Target, SpoIIAA-like from Hyphomicrobiales: MPLHIDIDHDQRLVRTTASGLIFLKDVLDYLDTVATRDVMAYAKLFDATRAEFSLSDDDMMVLGARVSAYAEMDPRGPIALIVASDTAEDLGRRYANLGGAARPLKIFRKIDDGWKWLQAEAKS

Starting minibinder: EKRRRKRFSKETRRKILRILKDLIRKFFREFPDPSVEITEALVSLFKFVKRGHPSREDLEEKVEDIIDEFGGEEGDALKEFLEEFLERAEEV

This is the structural model for those sequences.
Amino acid sequence: MPLHIDIDHDQRLVRTTASGLIFLKDVLDYLDTVATRDVMAYAKLFDATRAEFSLSDDDMMVLGARVSAYAEMDPRGPIALIVASDTAEDLGRRYANLGGAARPLKIFRKIDDGWKWLQAEAKS
Amino acid sequence: EKRRRKRFSKETRRKILRILKDLIRKFFREFPDPSVEITEALVSLFKFVKRGHPSREDLEEKVEDIIDEFGGEEGDALKEFLEEFLERAEEV
């Protein structure tokens, strides 16, 4: 599985590790899983450092529509997105703006920095 | 003079929204790659109930407008979903 999802209910945290080549279907399955498991409000630590995303502009439009649907239905927790390249960072910034995004999303190069930021968000 | 329709009570609107949320989640599981336009129609319906405070008549008209907008295999799937939604919504 290109996305491994670990839900920690005690910490109210979704940890996700993406690896290899990631397509639109994989990202939609992730979003649908988070929604179905009723953890949209949890903090999300998303490690994309070992992944390369293959998403066209049309794919981003589809993703944006799905993000907008979920944003209307549930409160959404903050997202720390961990990337290893400028290309992944640029894509992450595009994602952050999808669907009129009102939740905090911040991009990091180190997992520990993302985790510390999420902990600070939980105390706010 | 136009007669005013009775808006759903706050409690009924909450129940309608819960039904709609559950059904939209089900739709995405059963049809995981719907068109952008179908997805936007579902968002529009959710916003309509959440923010528009409709009457039952307003809701039925909105749903019928959406059903009429889409055709083909994807539109048939949406129609079945929305008919199920109206059926469940009638029970609240």
């Amino acid at each position: 599985m290109p996305l491994h999802i670990d839900i920690d209910h005690d910490q109210r945290l979704v940890r996700t590790t993406a690896s290899g080549l990631i397509f639109l279907k994989d990202v939609l399955d992730y979003l649908d899983t988070v929604a179905t498991r009723d953890v949209m409000a949890y903090a999300k630590l998303f490690d994309a450092t070992r992944a390369e995303f293959s998403l066209s502009d049309d794919d981003m439009m589809v993703l944006g529509a799905r993000v907008s649907a979920y944003a209307e239905m549930d409160p959404r927790g903050p997202i720390a997105l961990i990337v290893a390249s400028d290309t992944a960072e640029d894509l992450g910034r595009r994602y952050a703006n999808l669907g009129g995004a009102a939740r905090p999303l911040k991009i990091f190069r180190k997992i520990d920095d993302g985790w510390k930021w999420l902990q600070a968000e939980a105390k706010s | 003079e136009k007669r005013r329709r009775k808006r759903f009570s706050k409690e009924t609107r909450r129940k309608i929204l819960r039904i709609l949320k559950d059904l939209i989640r089900k739709f995405f599981r059963e049809f995981p790659d719907p068109s952008v336009e179908i997805t936007e129609a579902l968002v529009s319906l959710f916003k309509f109930v959440k923010r528009g405070h409709p009457s039952r008549e307003d809701l039925e008209e909105k749903v019928e407008d959406i059903i009429d907008e889409f055709g083909g295999e994807e539109g048939d799937a949406l129609k079945e979903f929305l008919e199920e939604f109206l059926e469940r919504a009638e029970e609240v």

All structures and binding outcomes here were computed, not measured.

## Variant 1

Val36→Ala/Phe46→Tyr — predicted call: no real difference from the starting design, which remained the parent. On binder helix 2, Tyr46 lay against target Glu72 and Met73 as Phe46 had, suggesting that either ring served. Ala36 only grazed target Val62, where Val36 had packed.

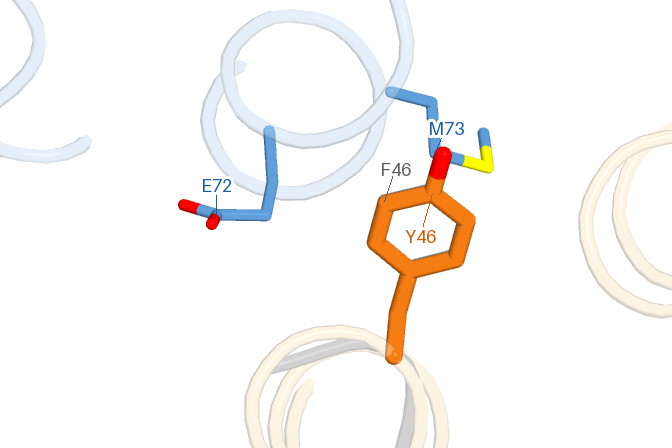
Phe46→Tyr beside target Glu72 and Met73, with the old side chain gray, the new one orange and target residues blue. In every panel, a dashed line is a polar contact in that particular model; the description keeps to bonds found in a majority of the models.

## Variant 2

In terms of predicted binding, Phe28→Trp/Arg29→His was a large step backward from the parent. Phe28, on binder helix 1, rested on target Arg66, Ala69 and Tyr70. Trp28 kept these and reached target Met73, but binder Arg25 lost its salt bridge to target Asp38, and His29 gave up a light touch on target Thr36. The larger ring may have disturbed its neighbours, though neither change was tested alone.

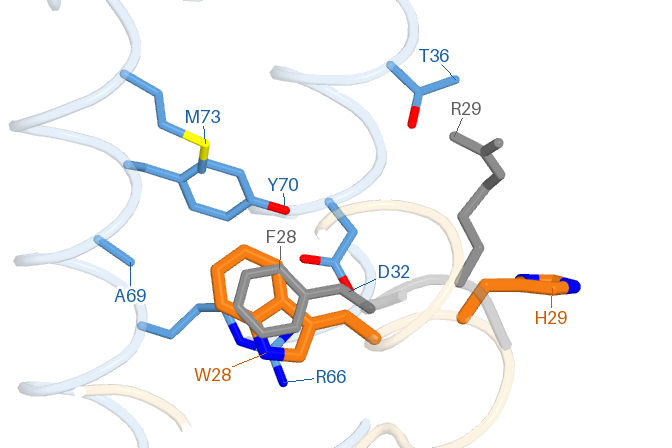
Phe28→Trp/Arg29→His with target Thr36, Arg66, Ala69, Tyr70 and Met73.

## Variant 3

In this binder, Lys21→Tyr/Ile24→Trp/Phe28→Tyr sharply reduced predicted binding. No reliable pose emerged. In the parent, Lys21 paired with target Asp74 and joined Ile24 against target Met73. Removing that charge while enlarging three side chains along helix 1 plausibly spoiled the fit.

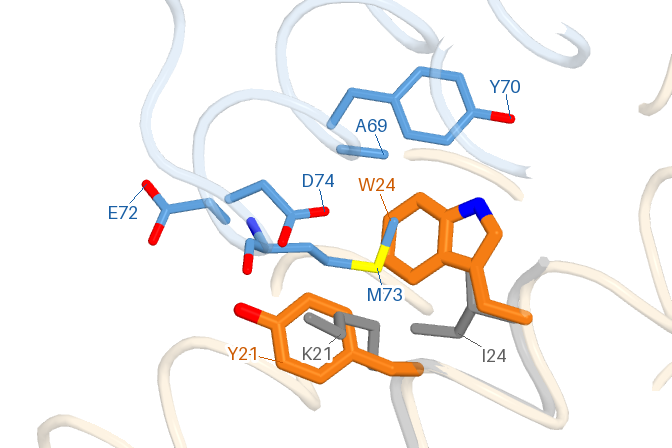
Lys21→Tyr/Ile24→Trp laid onto the parent's pose, near target Tyr70, Met73 and Asp74.

## Variant 4

Following Ile24→Leu/Pro34→Asp, modelled affinity decreased relative to the parent. Binder Leu24 still met target Met73, while loop residue 34 traded a glancing contact with target Arg66 for one with Val62. These small shifts did not explain the loss.

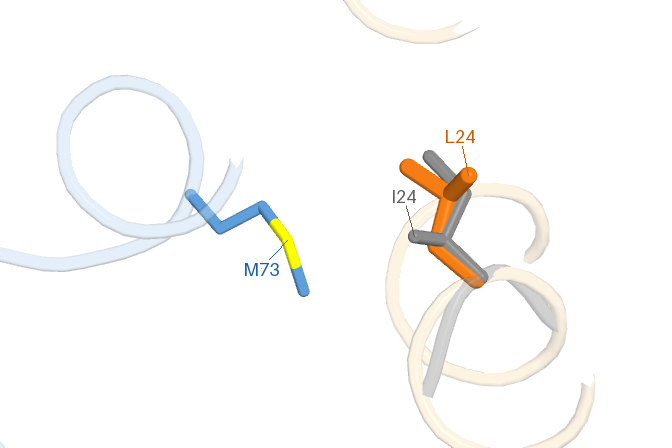
Ile24→Leu beside target Met73.

## Variant 5

Predicted affinity after Arg25→Tyr/Thr39→Leu: greatly reduced. The variant could not be placed reliably. Arg25, on binder helix 1, had bridged target Asp38 and Asp74 and hydrogen-bonded to the backbone of target Ala35; neutral tyrosine could not supply those salt bridges. Leucine may also have been too bulky where binder Thr39 had met target Ala65.

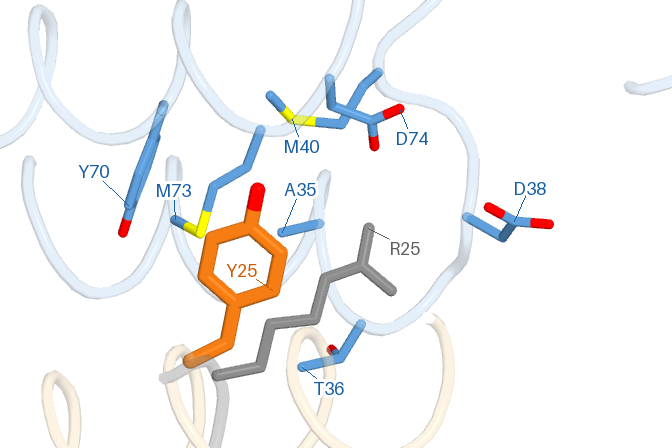
Arg25→Tyr among target Ala35, Asp38, Tyr70 and Asp74.

## Variant 6

Thr39→Ser/Val43→Gly — predicted call: worse than the parent. Both changes trimmed binder helix 2. Ser39 stayed against target Ala65, but Gly43 hardly reached target Ala69, which valine had covered. Less buried nonpolar surface, with nothing added in return, was a possible cause.

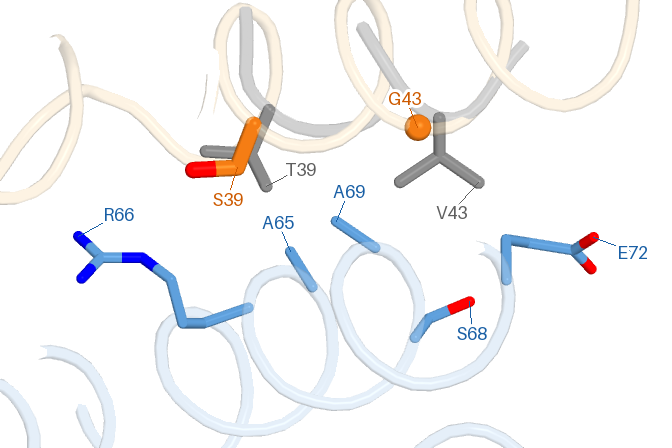
Thr39→Ser/Val43→Gly opposite target Ala65, Arg66 and Ala69.

## Variant 7

In terms of predicted binding, Pro32→Gly/Pro34→Ala was an improvement, and this variant became the parent. Both positions lay in the loop between binder helices 1 and 2. Gly32 kept the backbone hydrogen bond to target Arg66, Ala34 stayed peripheral, and binder Val36 gained packing against target Ala65. Removing two rigid prolines may have let the start of helix 2 settle more comfortably.

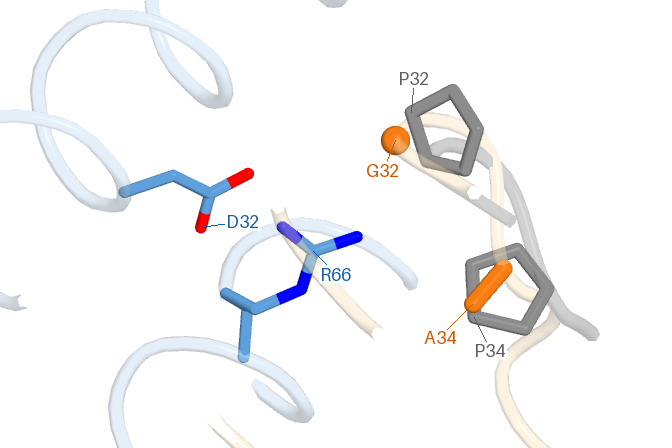
Pro32→Gly/Pro34→Ala with target Asp32 and Arg66.

## Variant 8

In this binder, Glu40→Leu/Val43→Gly/Lys50→Arg boosted predicted binding, and all three helix 2 changes passed into the new parent. Glu40 had made no lasting contact, whereas Leu40 offered a nonpolar partner to target Ala65. Arg50 kept lysine's salt bridge and hydrogen bond to target Glu72, and binder Lys21 gained a hydrogen bond to the backbone of target Met73 and packing against Asp74. Gly43 again made little contact. Since it had also appeared in variant 6, its companions seemed the likelier source of the gain, though none was isolated.

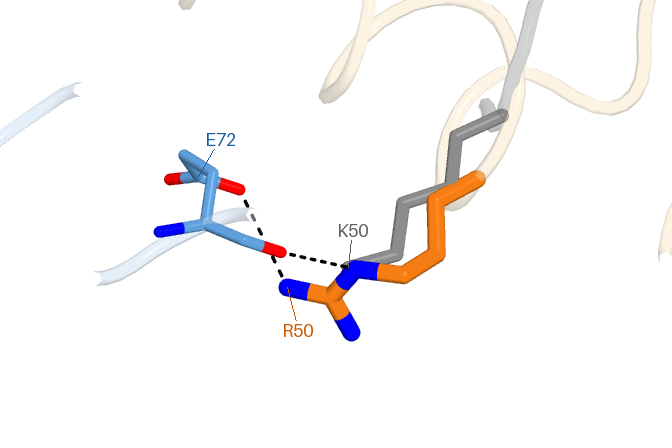
Lys50→Arg beside target Glu72.

## Variant 9

Following Arg29→Lys/Arg50→Tyr, computed affinity fell below that of the new parent. There, binder Arg29 hydrogen-bonded to target Thr33 and leaned on Thr36; Lys29 kept only the latter contact. Tyr50 let go of target Glu72, as did binder Arg51, and binder Lys21 lost its backbone bond to target Met73. Fewer polar links on both helices probably accounted for the decline.

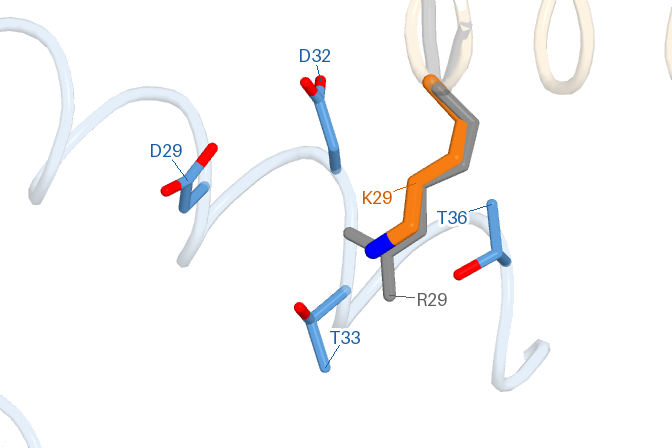
Arg29→Lys near target Asp29, Asp32, Thr33 and Thr36.

## Variant 10

Expected affinity after Phe28→Arg/Arg29→Asn: greatly reduced. No dependable pose was found. The binder's ring that had lain against target Arg66, Ala69 and Tyr70 became a positive side chain, probably unwelcome beside another arginine. Binder Asn29 may also have been too short to reach target Thr33.

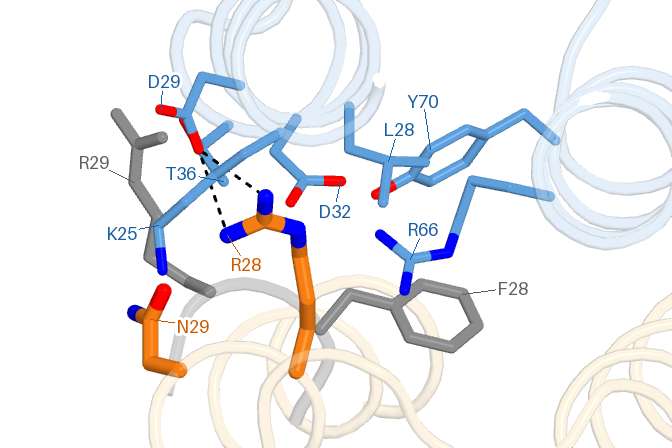
Phe28→Arg/Arg29→Asn with target Asp32, Thr36, Arg66 and Tyr70.

## Variant 11

Arg25→Asn/Phe46→Asn/Arg50→Asn — predicted call: far worse. The binder's short, neutral Asn25 and Asn50 only skimmed the target, forfeiting salt bridges to its Asp38, Asp74 and Glu72. Asn46 still contacted target Glu72 and Met73. Binder Lys21 picked up target Asp38 but lost its hydrogen bond to Met73, apparently a poor exchange for two arginines and a ring.

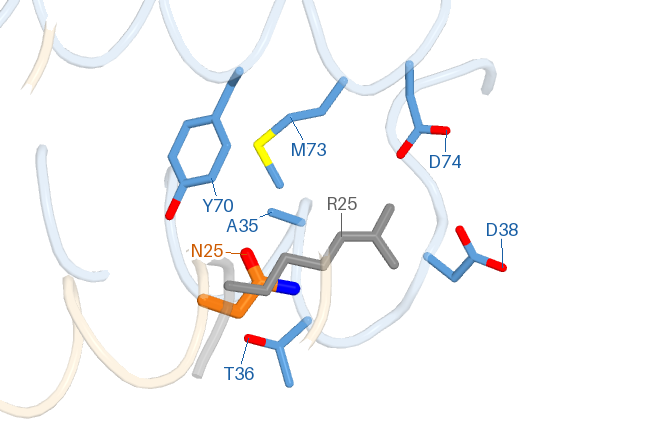
Arg25→Asn among target Ala35, Asp38, Met73 and Asp74.

## Variant 12

In terms of modelled binding, Ile24→Lys/Ala34→Gly/Lys47→Glu was a major step backward. The pose was too uncertain to read, but the parent suggested two problems: binder Lys24 brought a charge to a nonpolar contact with target Met73, and binder Glu47 faced the like charge of target Glu72. Binder Ala34 had had little contact to lose.

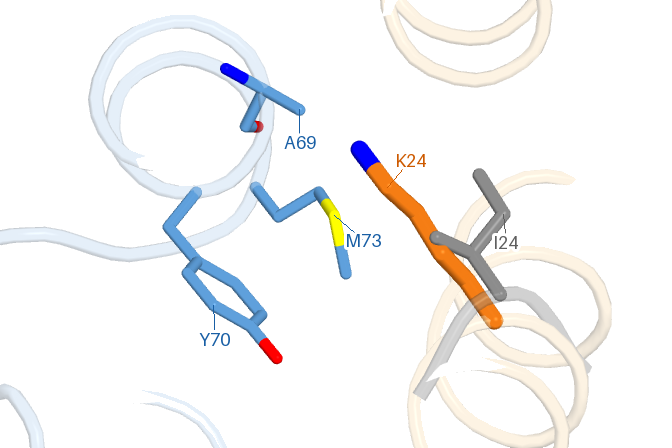
Ile24→Lys laid onto the parent's pose, near target Ala69, Tyr70 and Met73.

## Variant 13

In this binder, Phe46→Arg/Lys47→Arg severely reduced predicted binding. Both parent residues had rested on target Glu72, with Phe46 also covering Met73, and the variant had no trustworthy pose. Since position 47 kept its charge, losing the ring was the likelier cause. A nearby acid did not guarantee that extra positive charge would help.

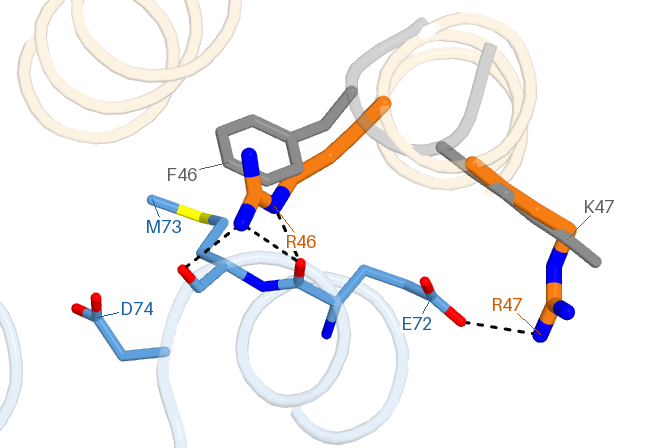
Phe46→Arg/Lys47→Arg beside target Glu72, Met73 and Asp74.

## Variant 14

Following Arg25→Leu/Thr39→Ser/Phe46→Tyr, predicted affinity decreased from the parent's level. Binder Leu25 packed against target Ala35 and Tyr70 but made none of arginine's polar bonds. Binder Lys21 gained a salt bridge to target Asp38 while leaving Met73, Ser39 lost target Arg66, and Tyr46 kept the ring's contacts. New packing, including binder Val36 on target Met61, apparently could not cover the losses.

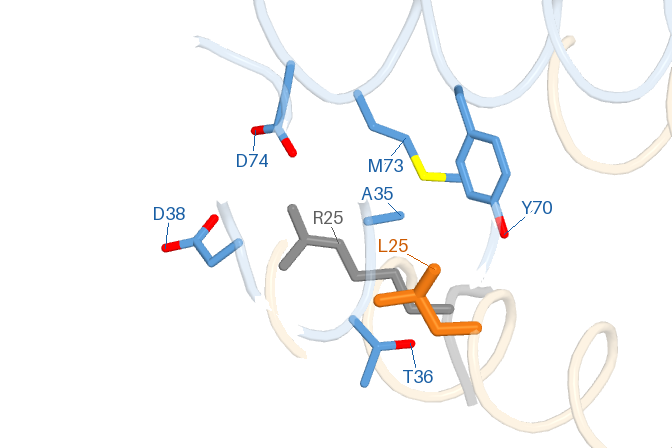
Arg25→Leu among target Ala35, Asp38, Tyr70 and Asp74.

## Variant 15

Computed affinity after Arg29→Phe/Thr39→Ile: greatly reduced. Binder Phe29 left target Thr33 and Thr36 and merely brushed Asp32, while Ile39 kept target Ala65 but lost Arg66. Binder Lys21 also loosened its hold on target Met73 and Asp74. These partly polar surroundings seemed ill suited to the two hydrophobic replacements.

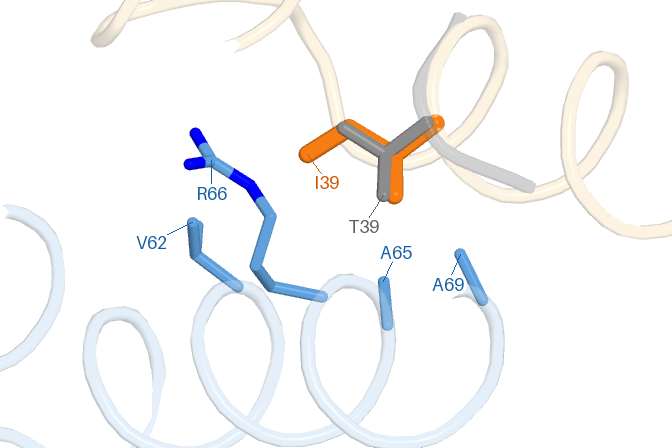
Thr39→Ile opposite target Val62, Ala65, Arg66 and Ala69.

## Variant 16

Ile24→Leu/Arg29→Leu/Gly43→His — predicted call: far worse. His43 added packing against target Ser68, Ala69 and Glu72, but binder helix 1 lost ground: Leu24 left target Met73, Leu29 could not hydrogen-bond to target Thr33, and Lys21 lost its bond to the target backbone. The histidine may have propped the surfaces apart, although the leucines could also have been responsible.

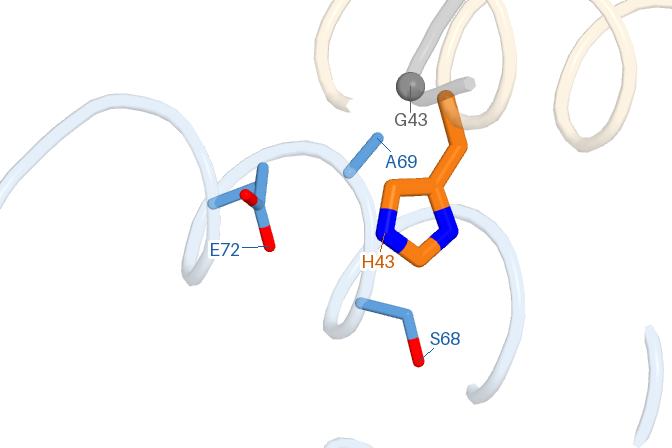
Gly43→His opposite target Ser68, Ala69 and Glu72.

## Variant 17

In terms of expected binding, Ile24→Val/Ala34→Val/Arg51→Ser was a step backward from the parent. Binder Val24 still met target Met73, and Val34 remained marginal. Ser51, on helix 2, gave up a salt bridge to target Glu72, and binder Lys21 lost its hydrogen bond to target Met73. The cost could not be assigned to any single change.

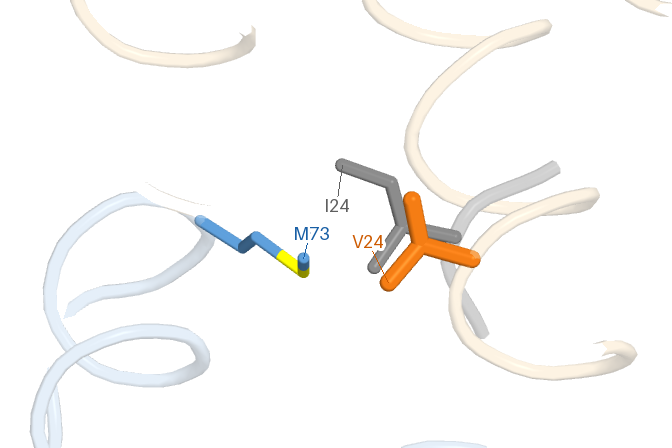
Ile24→Val beside target Met73.

## Variant 18

In this binder, Phe31→Glu/Arg51→Lys did not appreciably alter predicted binding, and the parent was kept. Binder loop residue 31 only grazed target Arg66 in either form. Lys51 lost the salt bridge to target Glu72, suggesting that this bridge was dispensable and that its loss alone did not explain variant 17.

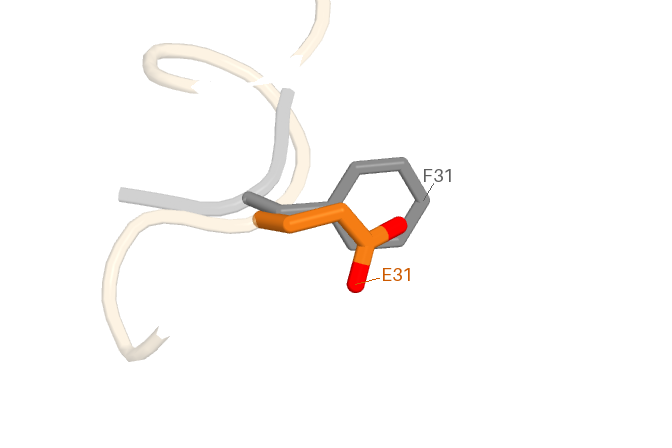
Phe31→Glu, with no target residue near enough to be drawn.

## Variant 19

Following Val36→Ser/Arg50→Pro, modelled affinity dropped steeply relative to the parent. No convincing pose remained. Proline removed the binder arginine that had held target Glu72 and probably distorted helix 2, while Ser36 put a polar group where valine had met target Val62.

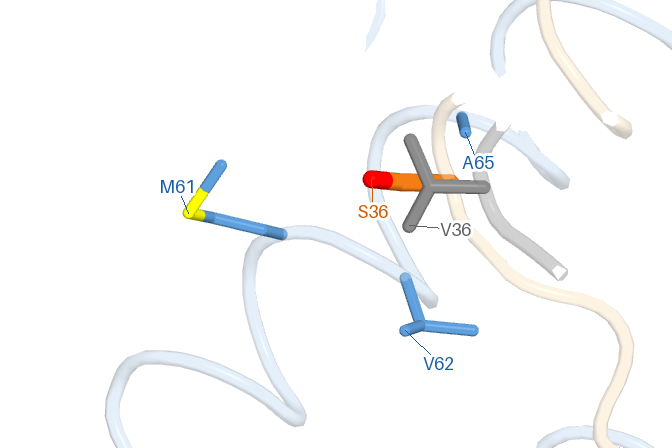
Val36→Ser near target Met61, Val62 and Ala65.

## The resulting design

The best design was variant 8, carrying Pro32→Gly/Pro34→Ala/Glu40→Leu/Val43→Gly/Lys50→Arg. It was predicted to bind far better than the starting design, with a confidently modelled interface.

Final sequence: EKRRRKRFSKETRRKILRILKDLIRKFFREFGDASVEITLALGSLFKFVRRGHPSREDLEEKVEDIIDEFGGEEGDALKEFLEEFLERAEEV

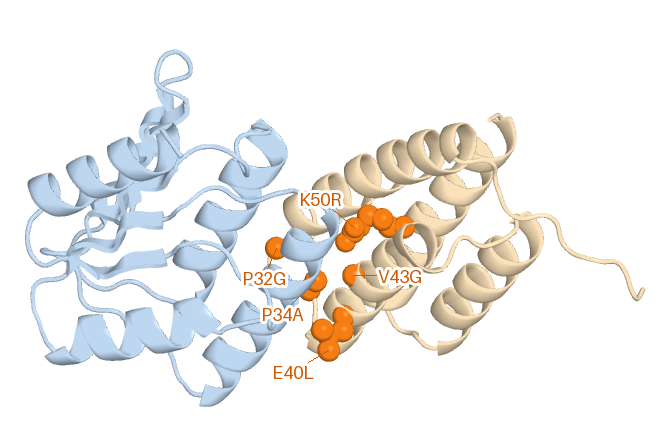
The whole final complex, with the target pale blue, the binder pale orange and side chains that differ from the start as orange spheres.

## What the target wanted

The predictions favored nonpolar packing along the target helix from Val62 to Met73, bordered by positive side chains facing the target's acids. On the binder, that meant Phe28 against target Arg66, Ala69 and Tyr70, Ile24 against target Met73, and an aromatic ring at 46, where tyrosine also appeared acceptable. Binder Val36, Thr39 and Leu40 covered target Val62 and Ala65.

The preferred polar anchors were binder Lys21 for target Asp74, Arg25 for target Asp38 and Asp74, Arg29 for target Thr33, and a long basic residue at 50 for target Glu72. Those at 21, 25 and 50 also hydrogen-bonded to the target backbone. Binder positions 31 and 51 looked more forgiving. The loop fared better with Gly32 and Ala34 than with two prolines, whereas Gly43 was carried along without evidence of a benefit of its own.

The predictions disfavored variants that neutralized those anchors, put charge at binder positions 24, 28 or 46, enlarged the ring at 28, set an acid opposite target Glu72, or introduced proline into helix 2. Because every variant combined changes, these preferences for individual positions remained inferences.